# Mutating a minibinder against an HTH cro/C1-type domain-containing protein

The target is an HTH cro/C1-type domain-containing protein, named for its helix-turn-helix motif. Its binding site combines a largely hydrophobic helical surface with exposed strands, whose backbones can pair with those of a binder.

Target sequence: MIHLVATTDQMAQLLAAGRRQAGLTQTDAAARIGVSQSRISALETDATALTLAQLLALCGAYGLQLQVRDKNQPAPEPAPLVEW

Starting minibinder, 88 residues: SSILVIEPNNPNGRLTKEDVIEFMNILRSLVRRGIISVEIDGVGPAGPGGGPYLSVIVYPPESESDKERQLKQIDEKEEELLRLIDAQ

Folding the sequences together gives this model.
Amino acid sequence: MIHLVATTDQMAQLLAAGRRQAGLTQTDAAARIGVSQSRISALETDATALTLAQLLALCGAYGLQLQVRDKNQPAPEPAPLVEW
Amino acid sequence: SSILVIEPNNPNGRLTKEDVIEFMNILRSLVRRGIISVEIDGVGPAGPGGGPYLSVIVYPPESESDKERQLKQIDEKEEELLRLIDAQ
């Protein structure tokens, strides 16, 4: 399944859903990637401050696949959530 | 599992060598620190946007013995992807 994320709200929802699917509490996720529980809670509310390193660490904790590629040009495609 | 797509944030949307090097350095750092495990699912000359792509599975950290294999894989796939970018 491919997820294209258009907004920070969609990323926050994806992170919350991924954590729940992995069976982890916010405290569990925080401990796995070395941040506070409040940091996880904040990212699940507003993912604007999410860094690429934090995204990758959470992907690891939740078992998510990702693809890095040239920008696709379809009209409704989401913008990247994490900048390089 | 879900697939998350990350795209370059630059005017023409092309994956650059600098982007690849930065991404791979972050992966190496997280693997070395035991925060993630990775498997490079694919490197190819043409993704949906018509340029080179990298597909990665990121999963919970395994044993210490698997880090060396993962770091070697990251190095090999980085080299392959950089060659594909140069060929454009």
């Amino acid at each position: 399944m491919i997820h294209l994320v258009a907004t920070t709200d969609q990323m926050a929802q994806l992170l919350a859903a991924g954590r729940r699917q992995a069976g982890l509490t916010q405290t569990d996720a925080a401990a796995r990637i070395g941040v506070s529980q409040s940091r996880i809670s904040a990212l699940e509310t507003d993912a604007t401050a999410l860094t690429l390193a934090q995204l990758l660490a959470l992907c690891g904790a939740y078992g998510l696949q990702l693809q890095v590629r040239d920008k696709n040009q379809p009209a409704p495609e989401p913008a990247p959530l994490v900048e390089w | 599992s879900s697939i998350l797509v990350i795209e370059p944030n630059n005017p023409n949307g092309r994956l650059t060598k600098e982007d690849v090097i930065e991404f791979m350095n972050i992966l190496r750092s997280l693997v070395r620190r035991g925060i993630i495990s990775v498997e490079i699912d694919g490197v190819g000359p043409a993704g949906p946007g018509g340029g080179p792509y990298l597909s990665v599975i990121v999963y919970p950290p395994e044993s210490e013995s698997d880090k060396e294999r993962q770091l070697k894989q990251i190095d090999e796939k980085e080299e392959e992807l950089l060659r594909l970018i140069d060929a454009q």

All structures and binding effects described here were computed rather than measured, so however plausible, they remain predictions.

In the starting model, the binder's first and third strands formed backbone hydrogen bonds along target residues Leu64 to Arg69, while its first helix rested on target Leu52, Ala53 and Leu56. Each design was made by mutating the best design so far.

## Design 1: p.Ser1Leu and p.Tyr53Phe

Binder Ser1, at the amino terminus, grazed target Met1, while Tyr53 in the third strand lay against target Gln67 and Arg69. Changing them to leucine and phenylalanine was predicted to impair binding severely.

No reliable pose emerged, and both mutations were dropped. Losing the tyrosine hydroxyl beside polar target residues may have mattered, but its effect could not be separated from that of the terminal leucine.

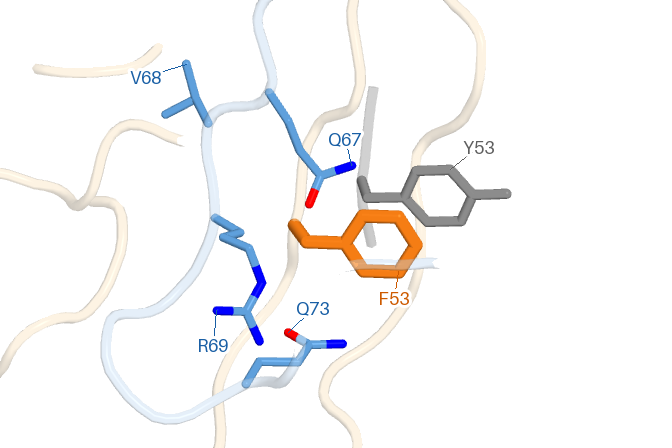
Binder p.Tyr53Phe, with the old side chain gray, the new one orange, and target Gln67, Val68, Arg69 and Gln73 blue. Here and below, any dashes link polar atoms that lie close in one sampled model; the text counts only contacts that most of the models share.

## Design 2: p.Ser1Gly

This mutation removed the side chain of binder Ser1, which had only brushed target Met1. The design ranked about level with the start and was not kept.

Glycine made no lasting contact, although binder Val5 and Glu7 gained backbone hydrogen bonds to target Val82. The serine side chain probably contributed little.

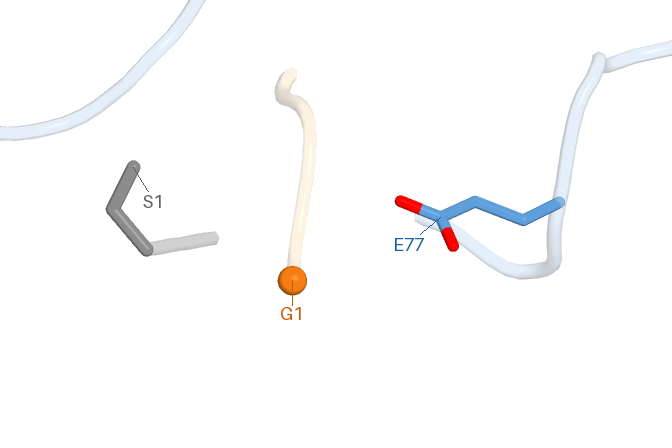
Binder p.Ser1Gly with target Glu77, the old binder superimposed on the new pose.

## Design 3: p.Val5Tyr

Binder Val5, a first-strand residue touching target Arg69, became tyrosine. The result scored below the starting design.

The complex could not be modelled with confidence. Valine's compact, branched side chain suits a strand, and a long aromatic replacement may have fitted poorly where the two proteins paired.

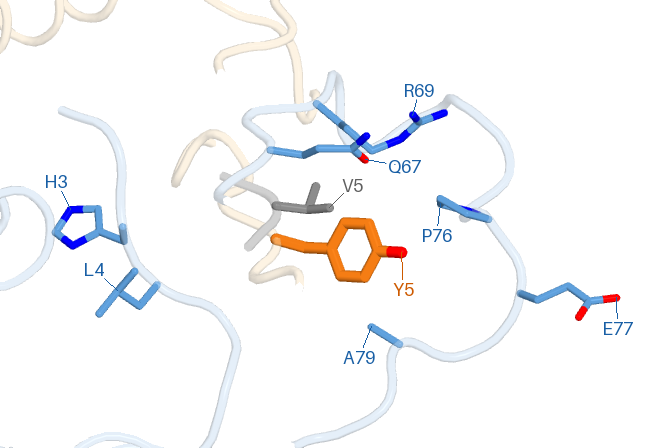
Binder p.Val5Tyr among target residues including His3, Leu4, Gln67 and Arg69.

## Design 4: p.Val5Thr and p.Val56Arg

Threonine replaced binder Val5 beside target Arg69, and arginine replaced Val56, whose backbone linked the third strand to target Leu66. This pair ranked far worse than the start.

There was no dependable pose to inspect. Threonine keeps valine's shape but adds polarity, whereas arginine would bring a long, charged group toward a hydrophobic surface. Either could have been costly.

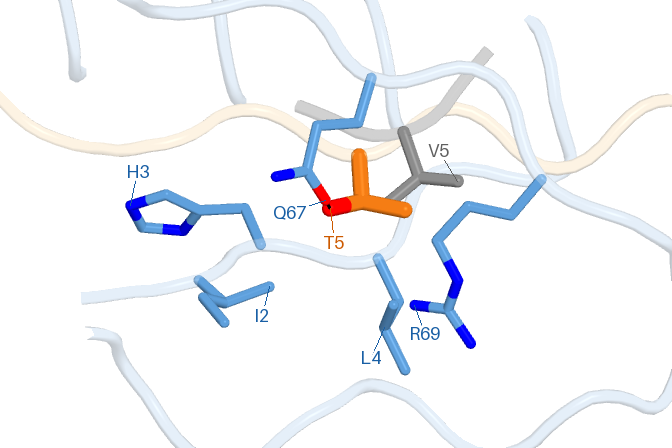
Binder p.Val5Thr with target Ile2, His3, Leu4, Gln67 and Arg69.

## Design 5: p.Ile35Leu

Binder Ile35, in a loop resting on target Ala57, was exchanged for its isomer leucine. Predicted binding was essentially unchanged, so isoleucine stayed.

Leucine only skimmed target Arg32, and binder Pro60 lost contact with target Gly60. These loop contacts therefore seemed to carry little weight.

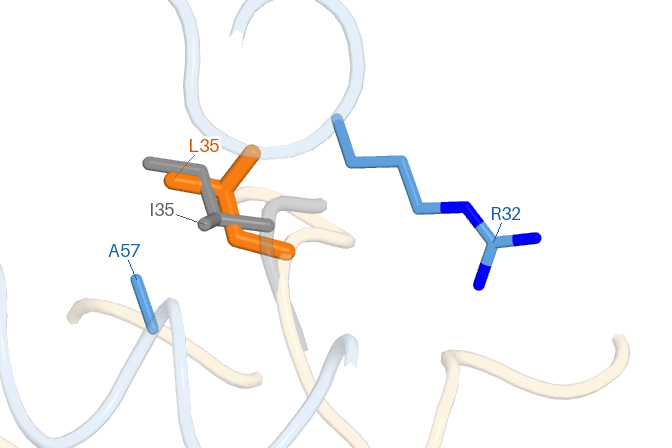
Binder p.Ile35Leu with target Arg32 and Ala57.

## Design 6: p.Ser55Asp

In the third strand, binder Ser55 formed a hydrogen bond with target Gln65. With aspartate there, the design scored about the same as the start and was set aside.

Aspartate touched target Gln67 and formed a salt bridge with Arg69. However, hydrogen bonds from binder Leu15 to target Asp70 and from binder Asp41 to target Gln65 disappeared. Such losses may have cancelled the benefit of pairing opposite charges.

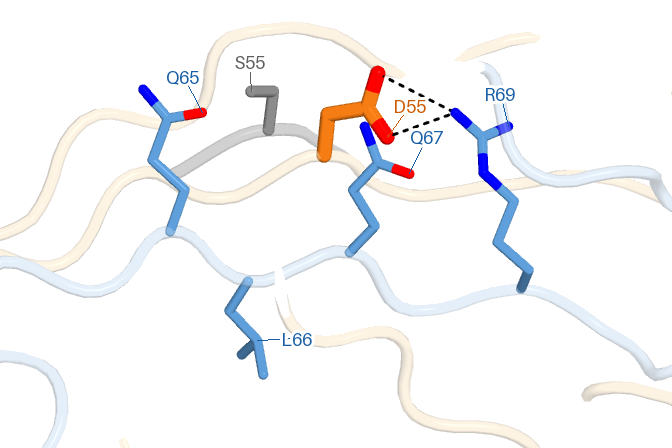
Binder p.Ser55Asp beside target Gln65, Leu66, Gln67 and Arg69.

## Design 7: p.Phe23Trp

Binder Phe23 reached from the first helix to target Leu56 and Val68. The tryptophan variant was predicted to bind far worse than the start.

Its placement on the target was uncertain. The larger double ring may have exceeded the space between the target's helix and strand.

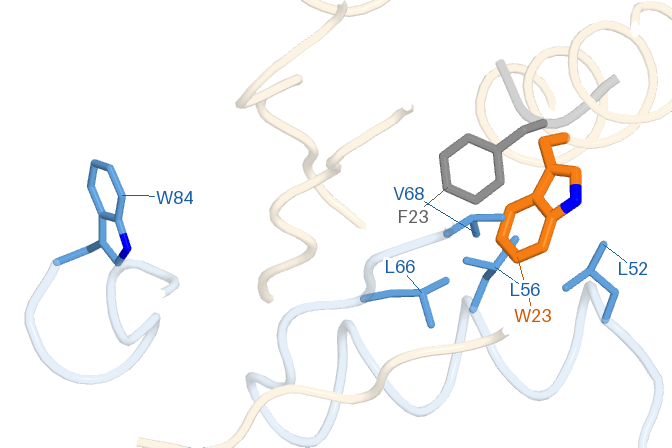
Binder p.Phe23Trp with target Leu52, Leu56, Leu66, Val68 and Trp84.

## Design 8: p.Pro52Leu and p.Leu54Ile

Both mutations lay in the binder's third strand, where Pro52 made glancing contact with target Arg69 and Asp70, and Leu54 paired its backbone with target Val68. The design ranked better than the start and became the best design so far.

Binder Leu52 now hydrogen-bonded through its backbone to target Asp70, while Ile54 retained the pairing with target Val68. Binder Ile6 and Val56 gained packing against target Val68 and Leu66, respectively, though some contacts elsewhere lapsed. Replacing proline frees a backbone NH, and isoleucine favors strands, so either mutation might have steadied the pairing.

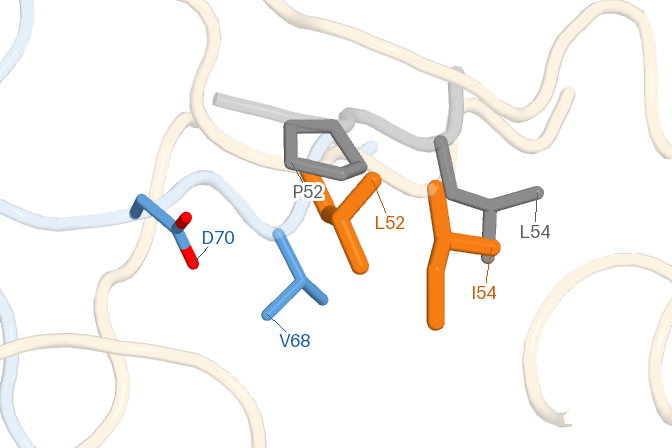
Binder p.Pro52Leu and p.Leu54Ile with target Val68 and Asp70.

## Design 9: p.Phe23Met

In design 8, binder Phe23 nestled among target Leu52, Leu56, Leu66 and Val68. Substituting methionine gave a design that was inferior by the score.

Of those contacts, methionine kept only target Leu52. Together with the tryptophan result, this suggested a pocket matched to a phenyl ring, which a slimmer, flexible chain could not fill.

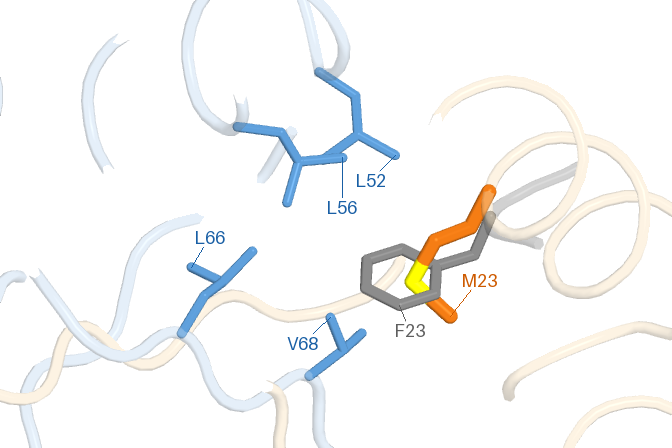
Binder p.Phe23Met with target Leu52, Leu56, Leu66 and Val68.

## Design 10: p.Gly13Val

Valine replaced binder Gly13, a loop residue whose backbone bonded to that of target Lys71. The ranking hardly moved relative to design 8, and glycine was retained.

Valine lost that bond and merely grazed target Asp70, but binder Glu7 gained a salt bridge to target Lys71. The loop appeared able to trade one polar contact for another.

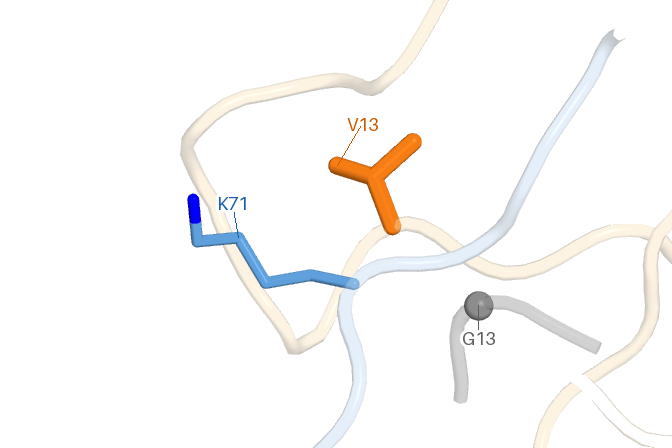
Binder p.Gly13Val with target Lys71.

## Design 11: p.Ile26Phe

Binder Ile26, on the first helix, leaned against target Leu52 and Ala53. With phenylalanine in its place, the design scored far below design 8.

No convincing arrangement of the complex was found. Closely packed helices leave little spare room, so the rigid ring may have pushed them apart.

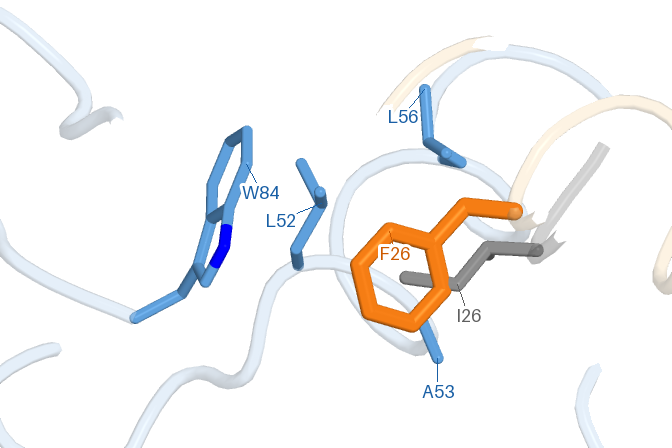
Binder p.Ile26Phe with target Leu52, Ala53, Leu56 and Trp84.

## Design 12: p.Ile3Thr

Binder Ile3, in the first strand, made backbone hydrogen bonds with target Met1 and His3 and touched Ile2, Gln65 and Gln67. Threonine was predicted to bind about as well and was not adopted.

Its contacts narrowed to target Gln65, including a new hydrogen bond. That polar interaction may have offset the lost contacts.

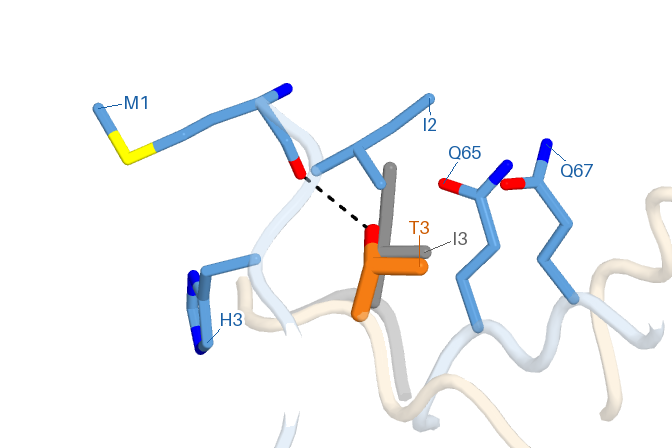
Binder p.Ile3Thr with target Met1, Ile2, His3, Gln65 and Gln67.

## Design 13: p.Pro8Asp and p.Leu15Ala

In the loop after the binder's first strand, Pro8 lightly touched target Val68, Arg69, Asp70 and Trp84, while the Leu15 backbone bonded to target Asp70. Changing them to aspartate and alanine was predicted to impair binding greatly compared with design 8.

The pose was too uncertain to interpret. Possible causes included a negative charge near target Asp70, the loss of proline's rigidity and the removal of leucine's bulk.

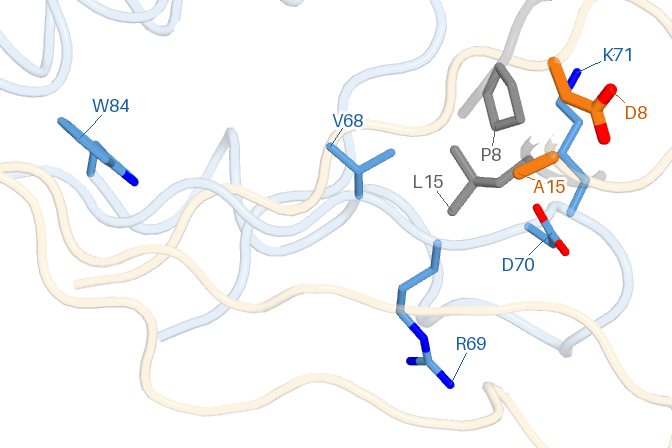
Binder p.Pro8Asp and p.Leu15Ala with target Val68 to Lys71 and Trp84.

## Design 14: p.Leu15Ala

Here binder Leu15, with its backbone bond to target Asp70, was shortened to alanine on its own. This design also ranked far worse than design 8.

Again no reliable pose emerged, so p.Leu15Ala was sufficient for a large penalty, and the effect of p.Pro8Asp remained unknown. Alanine can make the same backbone bond, which suggested that leucine's side chain held the loop in position.

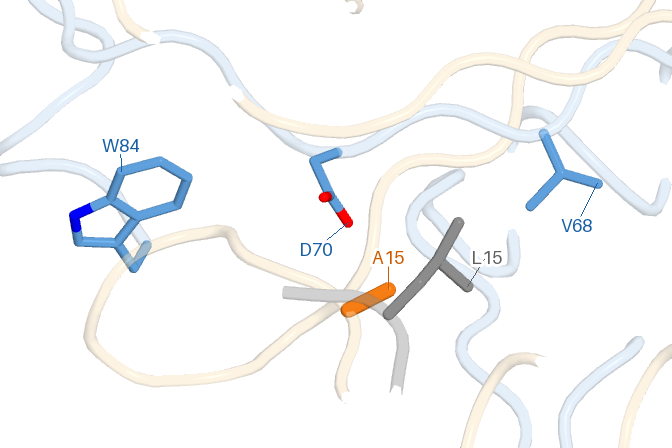
Binder p.Leu15Ala with target Val68, Asp70 and Trp84.

## Design 15: p.Tyr53His

Histidine replaced binder Tyr53, which lay against target Arg69 in design 8. The variant was predicted to bind worse.

Histidine touched both target Gln67 and Arg69, so its own contacts did not explain the decline. Elsewhere, binder Phe23 lost target Leu52, and binder Asp41 lost its hydrogen bond to target Gln65, hinting at a wider shift.

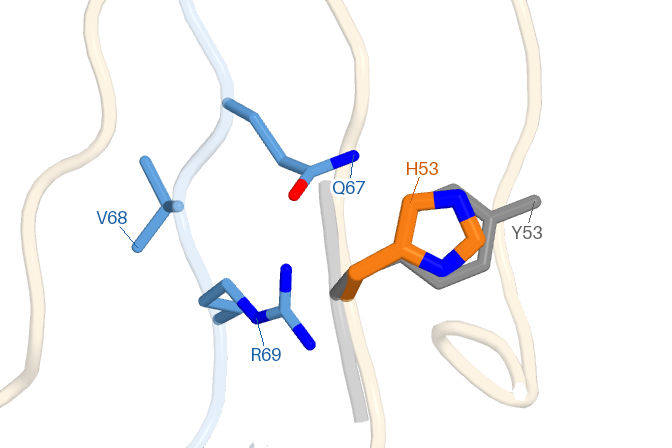
Binder p.Tyr53His with target Gln67, Val68 and Arg69.

## Design 16: p.Val58Leu

Binder Val58, late in the third strand, contacted target Cys59 and Gly60. Lengthening it to leucine produced a design that scored far above design 8, and the mutation was carried forward.

Leucine reached target Leu56, kept Cys59 and restored a backbone hydrogen bond to Leu64 seen in the starting model. Binder Ile26, Leu30 and Ile36 also gained contacts along the target helix. The extra reach probably filled a hydrophobic gap and helped neighboring residues settle.

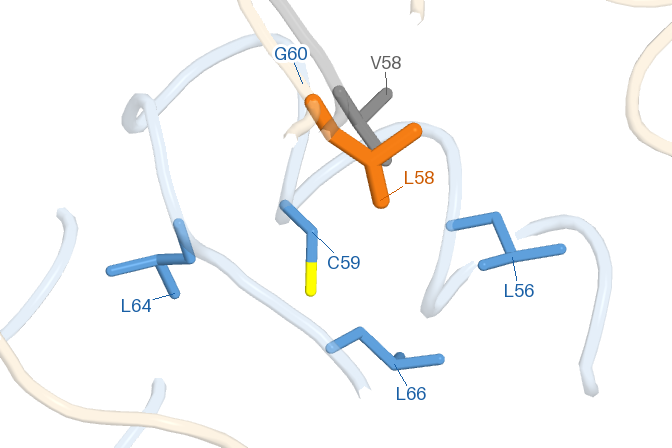
Binder p.Val58Leu with target Leu56, Cys59, Gly60, Leu64 and Leu66.

## Design 17: p.Asp19Phe

Binder Asp19, on the first helix, touched target Met1 and Ile2 and hydrogen-bonded to the Met1 backbone. Phenylalanine was predicted to improve binding over design 16, making this the best design so far.

The ring lay against target Leu52 and Val68. Binder Ile3 regained backbone bonds to target Met1 and His3, while binder Leu4 exchanged its earlier packing partners for target Leu64. A nonpolar ring likely suited this position because it extended the hydrophobic cluster around binder Phe23.

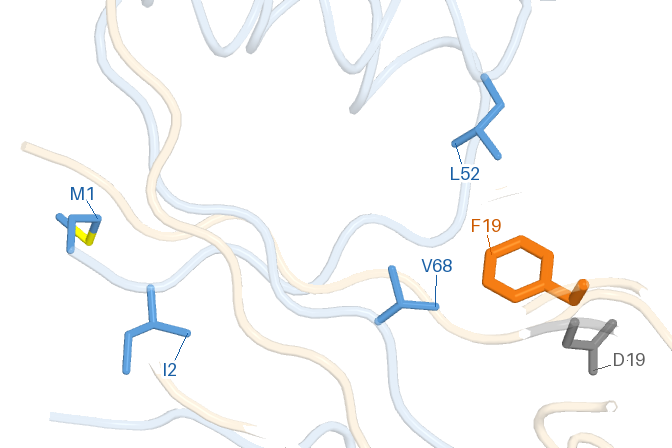
Binder p.Asp19Phe with target Met1, Ile2, Leu52 and Val68.

## Design 18: p.Leu52Ala and p.Ser55Glu

In the third strand, binder Leu52 bonded through its backbone to target Asp70, while Ser55 hydrogen-bonded to target Gln65 and touched Gln67. With alanine and glutamate at these positions, the design was far inferior to design 17 by the score.

Alanine preserved the backbone bonding, and glutamate hydrogen-bonded to target Gln67 instead of Gln65. Binder Val5 lost its contacts with target His3 and Leu4. Reduced bulk at position 52 or added length at 55 may have disturbed the strands, but neither mutation was tested alone.

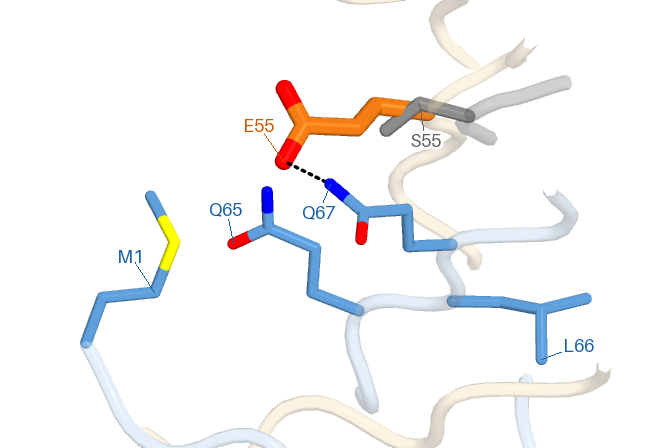
Binder p.Ser55Glu with target Met1, Gln65, Leu66 and Gln67.

## The final design: p.Asp19Phe, p.Pro52Leu, p.Leu54Ile and p.Val58Leu

Design 17 was the best overall. It ranked far better than the start, and its interface was predicted with confidence.

Final sequence: SSILVIEPNNPNGRLTKEFVIEFMNILRSLVRRGIISVEIDGVGPAGPGGGLYISVILYPPESESDKERQLKQIDEKEEELLRLIDAQ

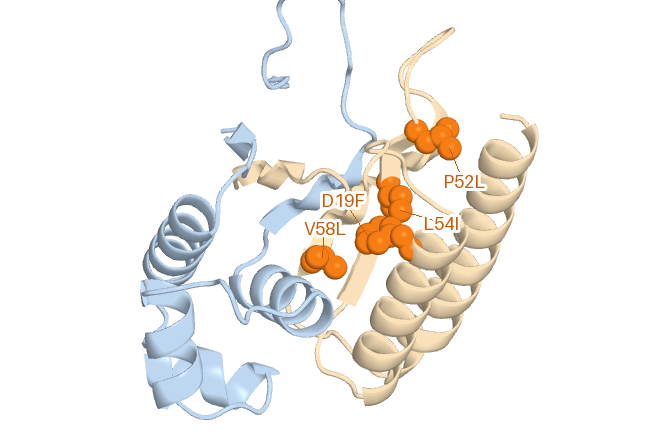
The whole final complex, with the target pale blue, the binder pale orange and side chains that differ from the start as orange spheres.

## What this target wants from a binder

The predictions favored backbone pairing along target Leu64 to Asp70, supplied by binder positions 2, 4 and 6 in the first strand and 52, 54, 56 and 58 in the third. Leucine at 52 and isoleucine at 54 were favored as a pair.

They also favored well-fitted hydrophobic side chains over target Leu52, Leu56, Leu66 and Val68. On the binder, that meant leucine at 58, phenylalanine at 19 and 23, and isoleucine at 26. Binder Val5, Leu15 and Tyr53 were worth preserving, whereas positions 1, 3, 13, 35 and 55 each tolerated a single substitution without gain.

The changes to avoid, by these predictions, were bulkier aromatics at binder positions 5, 23 and 26, and smaller side chains at 15, 23 and 53. Arginine at 56 and glutamate at 55 remained suspect, having appeared only in paired mutations. Added hydrophobic bulk was favored selectively, apparently where the target had room to receive it.